Biochemist: The target is the ribosomal protein S18 acetylase RimI from Bacillaceae, possibly just one domain of it: MKKEVNEVQEINTSVLPFSIRELLAYAISVNKIDAEYELYKQLENRKLYGYKQNEKFIGCIGIELTEQQGCEIKQIAVSPFERGAGIGKRMINFIMLKHSLSLISAETDQDAVSFYKRIGFCVTSIGEKYPGVERFWCECLITEKVK

The starting minibinder is: FNYSQNLADLEHLREYLADLQQRLALLQAELAEMKVALKTGGVSAAKVKRVEAEIKRSAARVERQKVQVAKLEEELRRQ

Folding the sequences together gives this model.
């Protein structure tokens, strides 16, 4: 599937594309989107990517690169029109290859934890941050094939 | 019972509930657009059902968080 890598682009423009803003609204409080985007523009270890299809962004993934070829997913979102088509996994695979990652992690909630399990992350409950708000730590170790 | 900790937790739970309600409203607006597109063949019935199921799960989560907020509010009121 040669076209999948070509459909993901870094988002670092001075004005946040509207379709990316709409996607981020599923992952961040609307009133915090502009501040979060400034972090992606200003910090070398913060990267935001958009998955484009038919000239429109239908998914986005924001990451924080860490030491030892690690990263944490800070935001991941897919348009409701396009959910169920493997776009989230494609974005994760793209960043794994682009940054030569050995570890990728995420903190998530009960609604998203099954997505991480299906794509092969190891998931551990980290308890209730607040009453009724259980959080999960998800990790994926990435090893190169060696013969 | 820790009144100061429960008050801080309540504020965080209220913020989290508001975020969940925002996401639910966004999904409901998307569904309304999808239903228009369905009439013209711009989206499949299967995609509409998938979003309806997501709305149902999101609404259930909102209701669970409302219960948690109400429980903590009642505890603080009794103290």
């Amino acid at each position: 599937m040669k076209k999948e890598v070509n459909e993901v682009q870094e988002i670092n423009t001075s004005v946040l594309p509207f379709s990316i803003r709409e996607l981020l609204a599923y992952a961040i409080s609307v009133n915090k989107i502009d501040a979060e985007y400034e972090l992606y523009k200003q910090l070398e270890n913060r990267k935001l990517y958009g998955y484009k299809q038919n000239e429109k962004f239908i998914g986005c993934i924001g990451i924080e690169l860490t030491e030892q070829q690690g990263c944490e997913i800070k935001q991941i979102a897919v348009s409701p029109f396009e959910r169920g088509a493997g776009i989230g996994k494609r974005m994760i695979n793209f960043i794994m290859l682009k940054h030569s990652l050995s570890l990728i992690s995420a903190e998530t909630d009960q609604d998203a934890v099954s997505f991480y399990k299906r794509i092969g992350f190891c998931v551990t409950s980290i308890g209730e941050k607040y009453p009724g708000v259980e959080r999960f730590w998800c990790e994926c170790l990435i090893t190169e094939k060696v013969k | 019972f820790n009144y100061s900790q429960n008050l801080a937790d309540l504020e965080h739970l209220r913020e989290y509930l508001a975020d969940l309600q925002q996401r639910l409203a966004l999904l409901q607006a998307e569904l309304a657009e999808m239903k228009v597109a369905l009439k013209t063949g711009g989206v499949s019935a299967a995609k509409v059902k998938r979003v309806e199921a997501e709305i149902k799960r999101s609404a259930a989560r909102v209701e669970r968080q409302k219960v948690q907020v109400a429980k903590l509010e009642e505890e603080l009121r009794r103290q």

What does the site look like?

Structural biologist: The binder lays two helices across a helical stretch of the target around Tyr26, a loop from Pro80 to Ala85, an acidic patch at Asp109 and Asp111, and a loop from Tyr130 to Val133. All structures and binding effects here are model predictions, and experiments might show something different.

Biochemist: What happens when binder Arg50, in the second helix, is swapped to Ile?

Structural biologist: Predicted binding is essentially unchanged, so the parent sequence stays. Arg50 hydrogen-bonds to the backbone of target Arg83, whereas Ile only grazes that residue, and binder Arg61 loses its packing against target Asp111. The hydrogen bond seems dispensable.

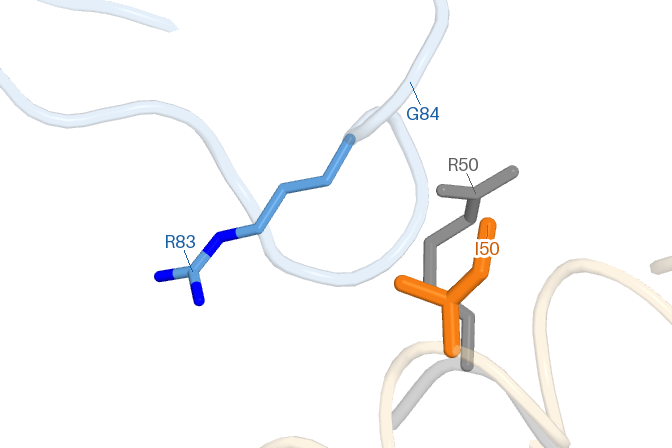
Arg50 to Ile beside target Arg83 and Gly84, with the old side chain gray, the new one orange and target residues blue. Throughout, dashed lines are the polar contacts of just the one model drawn; some don't hold up in repeat predictions, and the text doesn't count them.

Biochemist: And Arg23 to Asn, in the first helix?

Structural biologist: That is predicted to impair binding severely. Arg23 lies against target Tyr26 and hydrogen-bonds to its backbone, while the variant has no reliable docking position. Asn is probably too short to do both jobs.

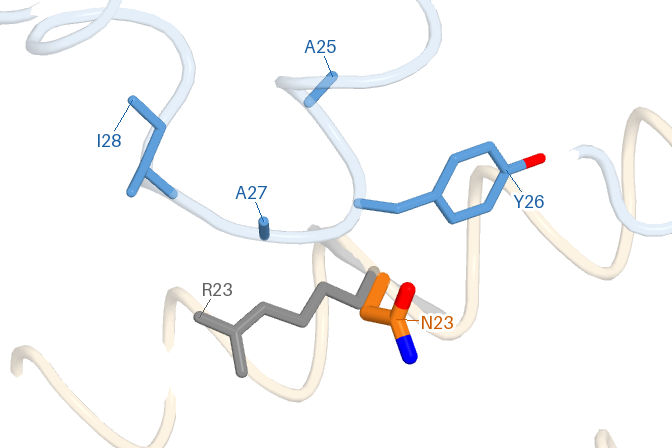
Arg23 to Asn near target Ala25, Tyr26, Ala27 and Ile28.

Biochemist: How does His12 to Phe fare?

Structural biologist: It is predicted to be neutral and is not kept. His12 rests on target Tyr130, and Phe preserves that contact while also reaching target Val133. Either flat ring appears to suit this surface.

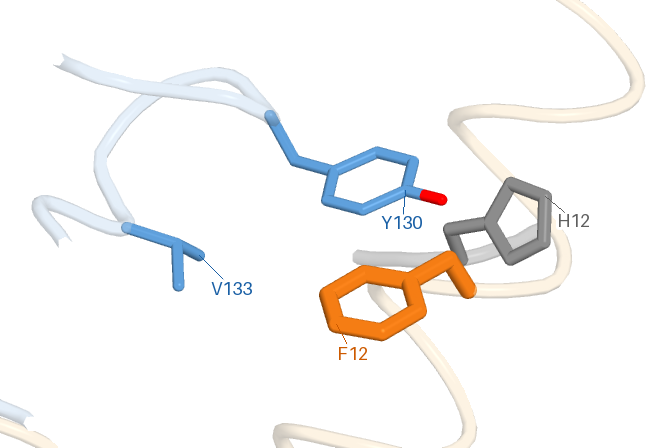
His12 to Phe beside target Tyr130 and Val133.

Biochemist: What about Leu26 to Tyr, Leu27 to Gly and Glu54 to Asp together?

Structural biologist: The variant is predicted to bind far worse. In the parent sequence, Leu26 covers target Ala25 and Tyr26, Leu27 touches target Tyr26 and Pro80, and Glu54 forms a salt bridge with target Arg83. The variant cannot be placed with confidence. Gly may weaken the helix and Asp shortens the acid's reach, but no one swap can be blamed.

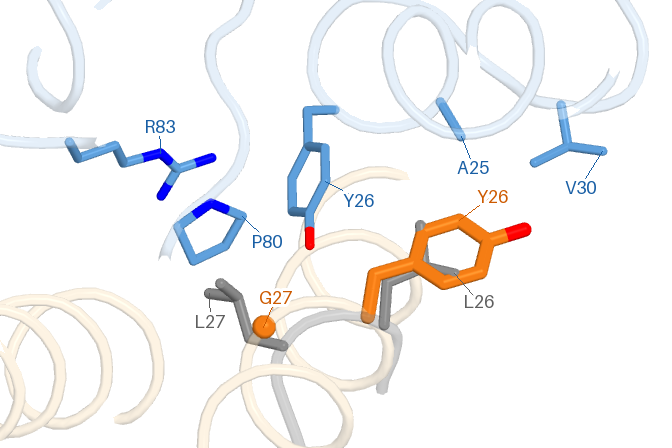
Leu26 to Tyr and Leu27 to Gly near target Ala25, Tyr26, Val30, Pro80 and Arg83.

Biochemist: And His12 to Val, Leu13 to Phe and Gln68 to Ile?

Structural biologist: Predicted binding is greatly reduced. All three original residues meet the same target loop: His12 at Tyr130, Leu13 at Tyr130 and Pro131, and Gln68 at Pro131 and Gly132. No dependable arrangement emerges for the variant. The new side chains are all hydrophobic, which suggests that this loop also demands the right shape.

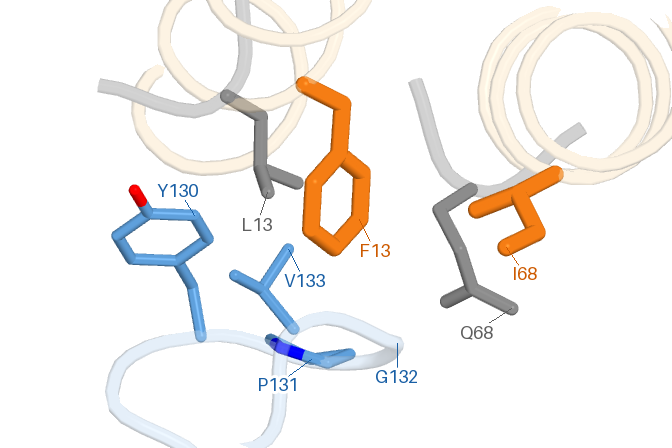
Leu13 to Phe and Gln68 to Ile by the target loop from Tyr130 to Val133.

Biochemist: Suppose Tyr16 goes to Phe, Asp19 to Gln and Leu26 to Arg.

Structural biologist: That combination is predicted to be strongly deleterious, and its placement is uncertain. It alters Tyr16 where it leans on target Val133, removes the acid that hydrogen-bonds to target Ser29, and puts a charge into the hydrophobic contact with target Ala25 and Tyr26. This variant cannot separate those effects.

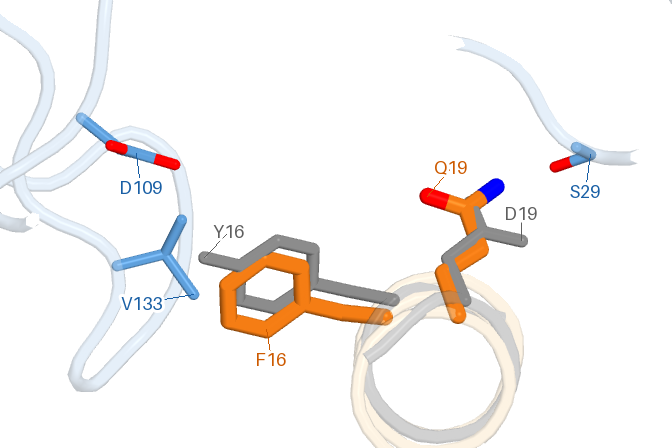
Tyr16 to Phe and Asp19 to Gln, overlaid on the parent sequence's pose, with target Ser29, Asp109 and Val133.

Biochemist: What do Arg23 to Ile, Leu26 to Val and Glu54 to Leu do?

Structural biologist: They are predicted to impair binding heavily, leaving no trustworthy pose. Ile cannot make Arg23's hydrogen bond to the target Tyr26 backbone, Val has less reach than Leu toward target Ala25, and Leu cannot form a salt bridge with target Arg83. The result fits a need for Arg23, though all three swaps may contribute.

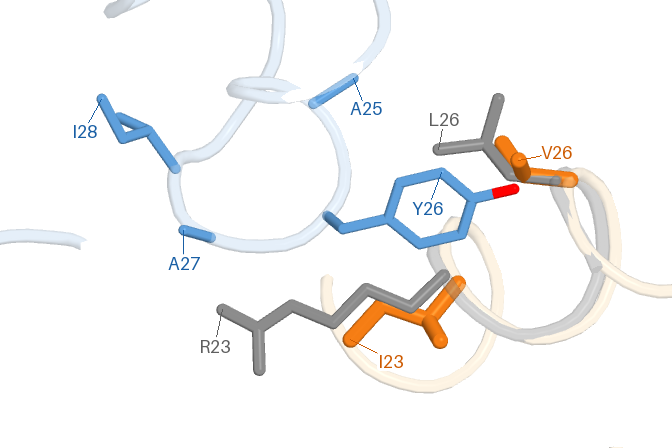
Arg23 to Ile and Leu26 to Val, overlaid on the parent sequence's pose, with target Ala25, Tyr26, Ala27 and Ile28.

Biochemist: How about Leu26 to Lys, Lys47 to Glu and Gln68 to Ile?

Structural biologist: This variant is inferior by the score, and its docking is unresolved. Lys47 normally hydrogen-bonds to the backbone of target Phe81 and pairs with target Glu82, so an acid there could be repelled. The packing of binder Leu26 on target Ala25 and Tyr26, and of Gln68 on target Pro131 and Gly132, may suffer too.

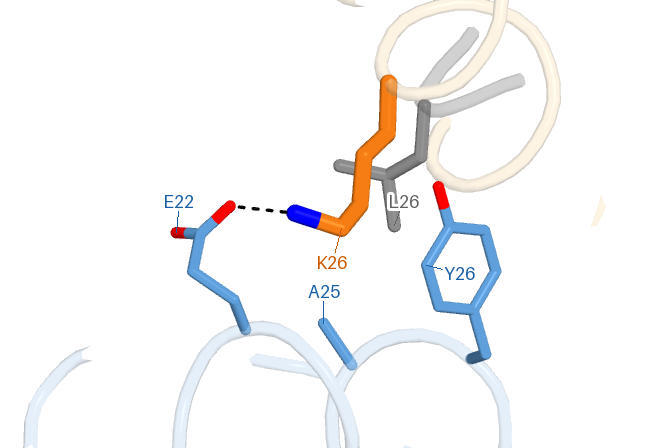
Leu26 to Lys near target Glu22, Ala25 and Tyr26.

Biochemist: And Gln68 to Arg alone?

Structural biologist: Predicted binding is reduced. Gln68 sits against target Pro131 and Gly132. Arg stays on Gly132 and hydrogen-bonds to its backbone, but both it and binder Leu13 lose their packing on Pro131. The new bond may not repay the looser fit around the proline.

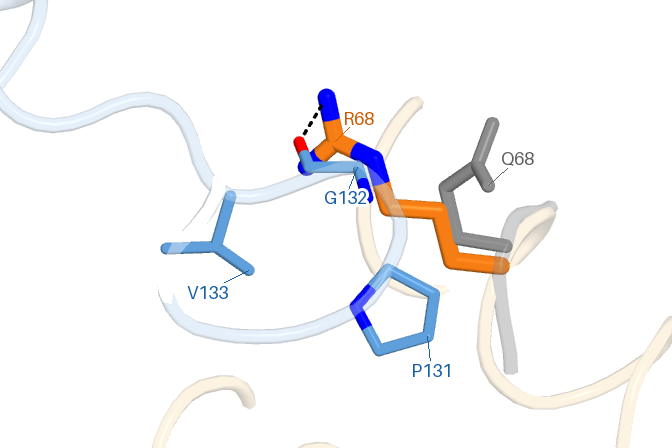
Gln68 to Arg beside target Pro131, Gly132 and Val133.

Biochemist: What follows from Asp9 to Phe, Asp19 to Leu and Arg61 to Phe?

Structural biologist: The design is predicted to bind much worse, with no clear placement. Asp9 normally touches target Pro131, Asp19 hydrogen-bonds to target Ser29, and Arg61 lies across target Asp109 and Asp111, forming a salt bridge with the latter. Hydrophobic replacements cannot supply those polar interactions, a plausible cause of the loss.

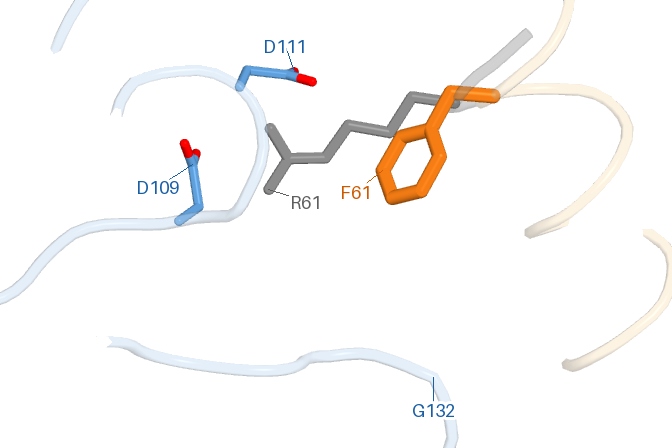
Arg61 to Phe, overlaid on the parent sequence's pose, with target Asp109, Asp111 and Gly132.

Biochemist: And Leu13 to Arg, Glu30 to Phe and Arg61 to Gly?

Structural biologist: Predicted binding is sharply reduced, and the pose is again in doubt. A charge replaces the leucine on target Tyr130 and Pro131, a bulky ring replaces the glutamate on target Phe81, and Gly leaves nothing to pair with target Asp111. Any of these could be responsible.

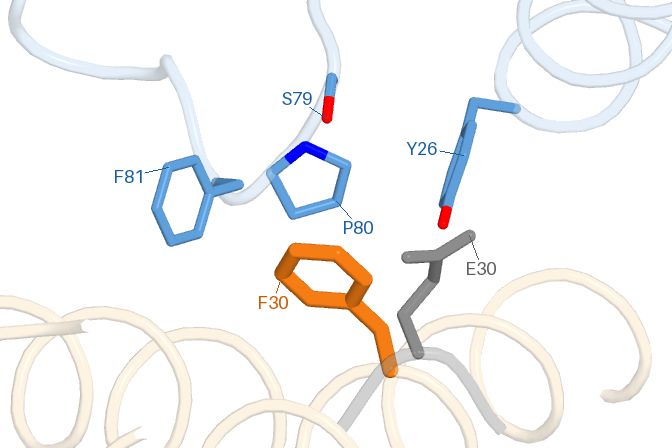
Glu30 to Phe near target Tyr26, Ser79, Pro80 and Phe81.

Biochemist: What about Leu13 to Tyr, Glu30 to Arg and Lys47 to His?

Structural biologist: Together they are predicted to be highly deleterious, with no convincing complex to inspect. Tyr and Arg might crowd the places where Leu13 meets target Pro131 and Glu30 meets target Phe81. His, shorter than Lys and mostly uncharged, is probably a poor partner for target Glu82.

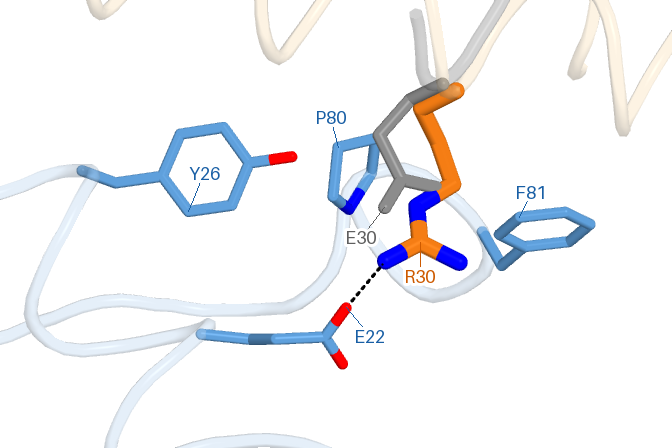
Glu30 to Arg near target Glu22, Tyr26, Pro80 and Phe81.

Biochemist: How does Tyr16 to Phe do by itself?

Structural biologist: It is predicted to bind worse. Both rings rest on target Val133, so the contacts do not explain the drop. The hydroxyl is the only chemical difference and seems to matter.

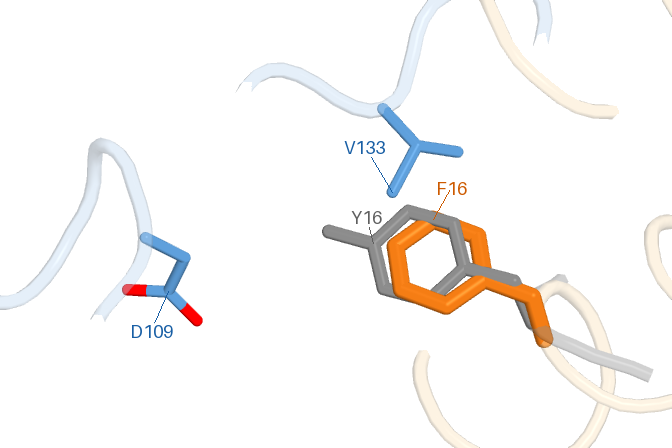
Tyr16 to Phe near target Asp109 and Val133.

Biochemist: And Gln65 to Arg, in the second helix?

Structural biologist: That swap is predicted to impair binding. Gln65 only brushes the target from Pro131 to Val133. Arg hydrogen-bonds to the Gly132 backbone, and binder Gln68 gains a bond to the Pro131 backbone. However, Gln68 no longer packs against Gly132, nor binder Leu13 against Pro131. As with Arg at position 68, added hydrogen bonds seem to come at the expense of close fit.

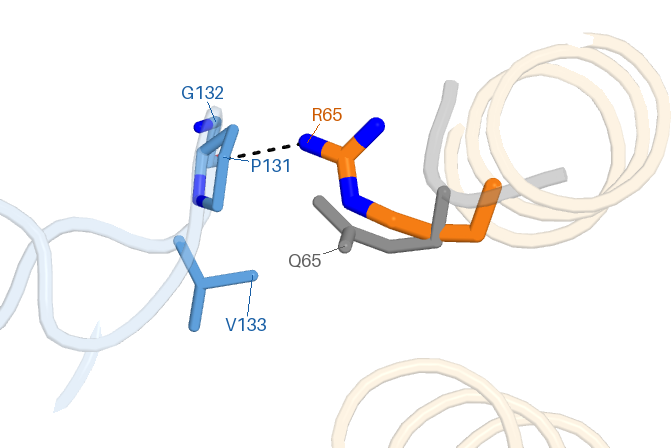
Gln65 to Arg beside target Pro131, Gly132 and Val133.

Biochemist: What does Asp19 to Gln do alone?

Structural biologist: It is predicted to be severely deleterious. Asp19 nestles against target Ser29 and hydrogen-bonds to it, whereas the variant finds no reliable pose. Gln can also form hydrogen bonds, so Asp's short length or negative charge probably matters. Losing Asp19 could be enough to account for both triple variants that replace it.

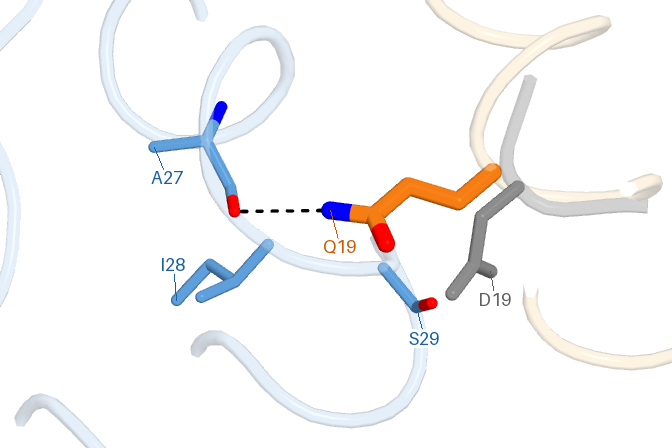
Asp19 to Gln near target Ala27, Ile28 and Ser29.

Biochemist: What about His12 to Phe, Lys47 to Arg and Arg50 to Ile together?

Structural biologist: Predicted binding is improved, and this becomes the parent sequence. Phe12 stays on target Tyr130. Arg47 lies along target Glu82 and hydrogen-bonds to the Arg83 backbone, where Lys bonded to the Phe81 backbone. Ile50 gives up its predecessor's bond to target Arg83 and packs against that residue instead. Binder Glu33 and Met34 gain contact with target Phe81 and Pro80 respectively, while Leu13 leaves target Tyr130.

Arg47 may take over the backbone bond and free position 50 for packing. Phe12 and Ile50 are each neutral alone, but Arg47 is never tried alone, so the credit belongs to the combination.

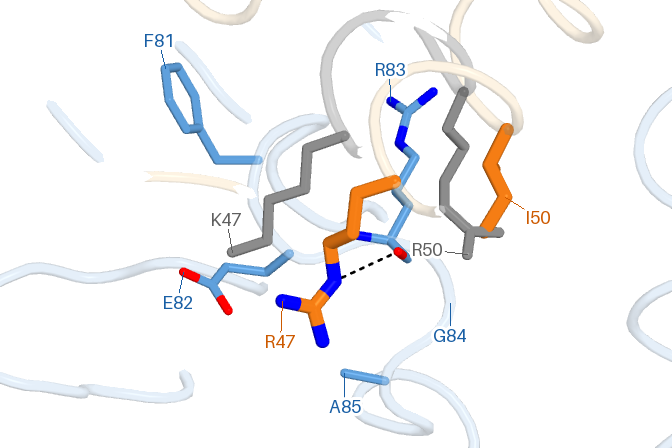
Lys47 to Arg and Arg50 to Ile beside the target loop from Phe81 to Ala85.

Biochemist: From there, what do Met34 to Tyr, Arg47 to Lys and Gln65 to Ala do?

Structural biologist: The variant is far inferior by the score and is discarded. Met34 touches target Pro80 and Phe81, but Tyr keeps only Phe81. Lys47 bonds to the target Phe81 backbone in place of Arg47's contacts with Glu82 and Arg83. Ala65 loses the hydrogen bond to the target Gly132 backbone that Gln65 makes in this parent sequence.

The binder also shifts. Its Gln22 and Glu30 gain hydrogen bonds to target Val30 and Tyr26 respectively, but its Glu33 comes off target Phe81, and Ile50 and Glu54 stop packing on target Arg83. A weaker hold on that loop may explain the result.

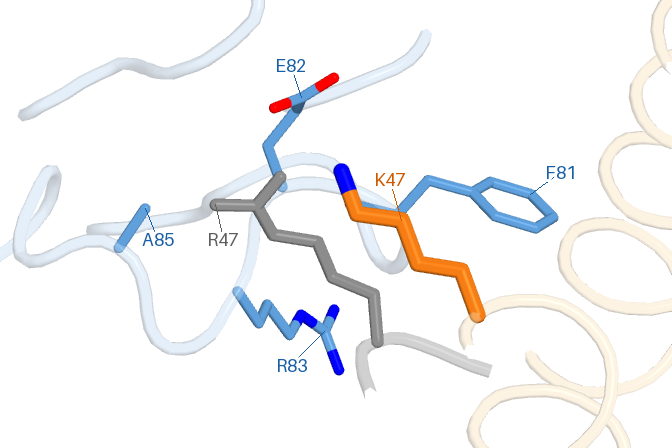
Arg47 to Lys near target Phe81, Glu82, Arg83 and Ala85.

Biochemist: And Ala8 to Lys, in the first helix?

Structural biologist: Predicted binding is about the same, so Ala stays. Neither side chain makes lasting contact with the target, which presumably explains the indifference.

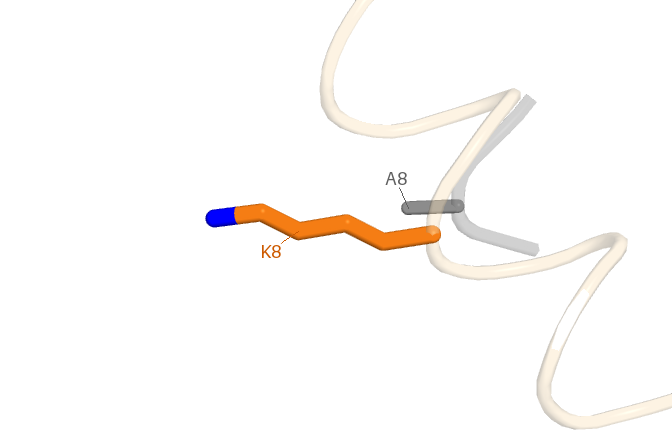
Ala8 to Lys, with no target residue close enough to be drawn.

Biochemist: What about Glu30 to Ala?

Structural biologist: It is predicted to be beneficial and is carried forward. Glu30 now rests on target Pro80, and Ala does the same, so the contacts alone do not explain the gain. Ala favors a helix and may spare the cost of holding a charge against a nonpolar surface. The failed variants with Phe or Arg here are consistent with a preference for a small residue, though both carry other swaps.

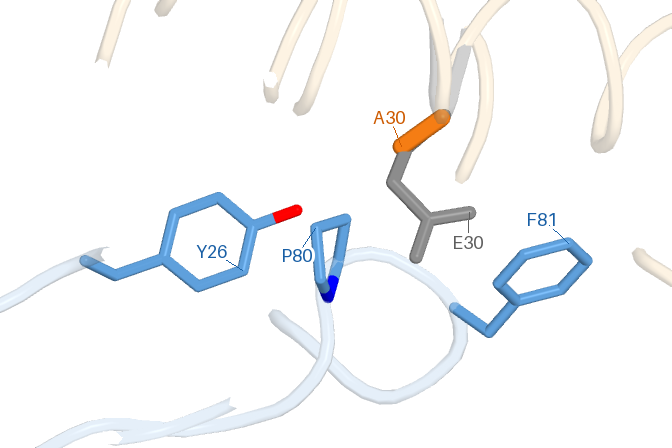
Glu30 to Ala near target Tyr26, Pro80 and Phe81.

Biochemist: Which design comes out best overall?

Structural biologist: The one with His12 to Phe, Glu30 to Ala, Lys47 to Arg and Arg50 to Ile. It is predicted to bind far better than the start, and its interface is modelled with confidence. Its sequence is: FNYSQNLADLEFLREYLADLQQRLALLQAALAEMKVALKTGGVSAARVKIVEAEIKRSAARVERQKVQVAKLEEELRRQ

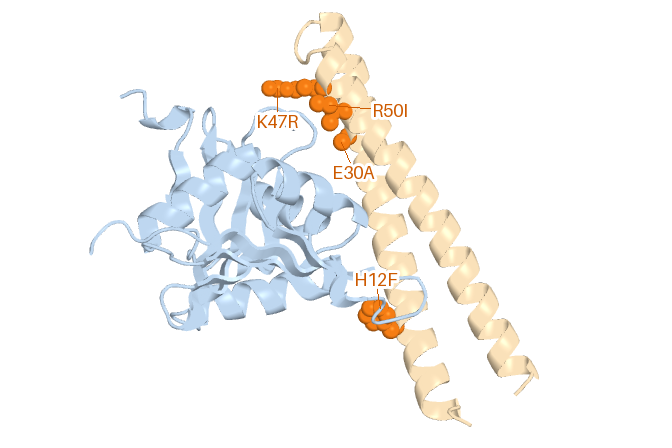
The whole final complex, with the target pale blue, the binder pale orange and the side chains that differ from the start as orange spheres.

Biochemist: So what does this target want from a binder?

Structural biologist: On the binder's first helix, the predictions favor a short acid at 19 for target Ser29 and a long Arg at 23, lying on target Tyr26 and reaching the nearby backbone, at Ala27 in the final design. Single swaps show these positions to be the most sensitive. Tyr is preferred to Phe at 16, against target Val133, and a ring at 12 suits target Tyr130. Leucines at 13, 26 and 27 provide hydrophobic packing, though they are only tested in combinations.

Around the target loop from Pro80 to Arg83, the favored set is a small Ala30, a flexible Met34, Arg47 paired with target Glu82 alongside a hydrophobic Ile50, and Glu54 paired with target Arg83. Binder Arg61 complements target Asp109 and Asp111, again without a test on its own.

The predictions argue against replacing Asp19 or Arg23, against trading several charged contacts for hydrophobic ones, and against Arg in place of Gln at 65 or 68, where a new hydrogen bond comes with lost packing on target Pro131.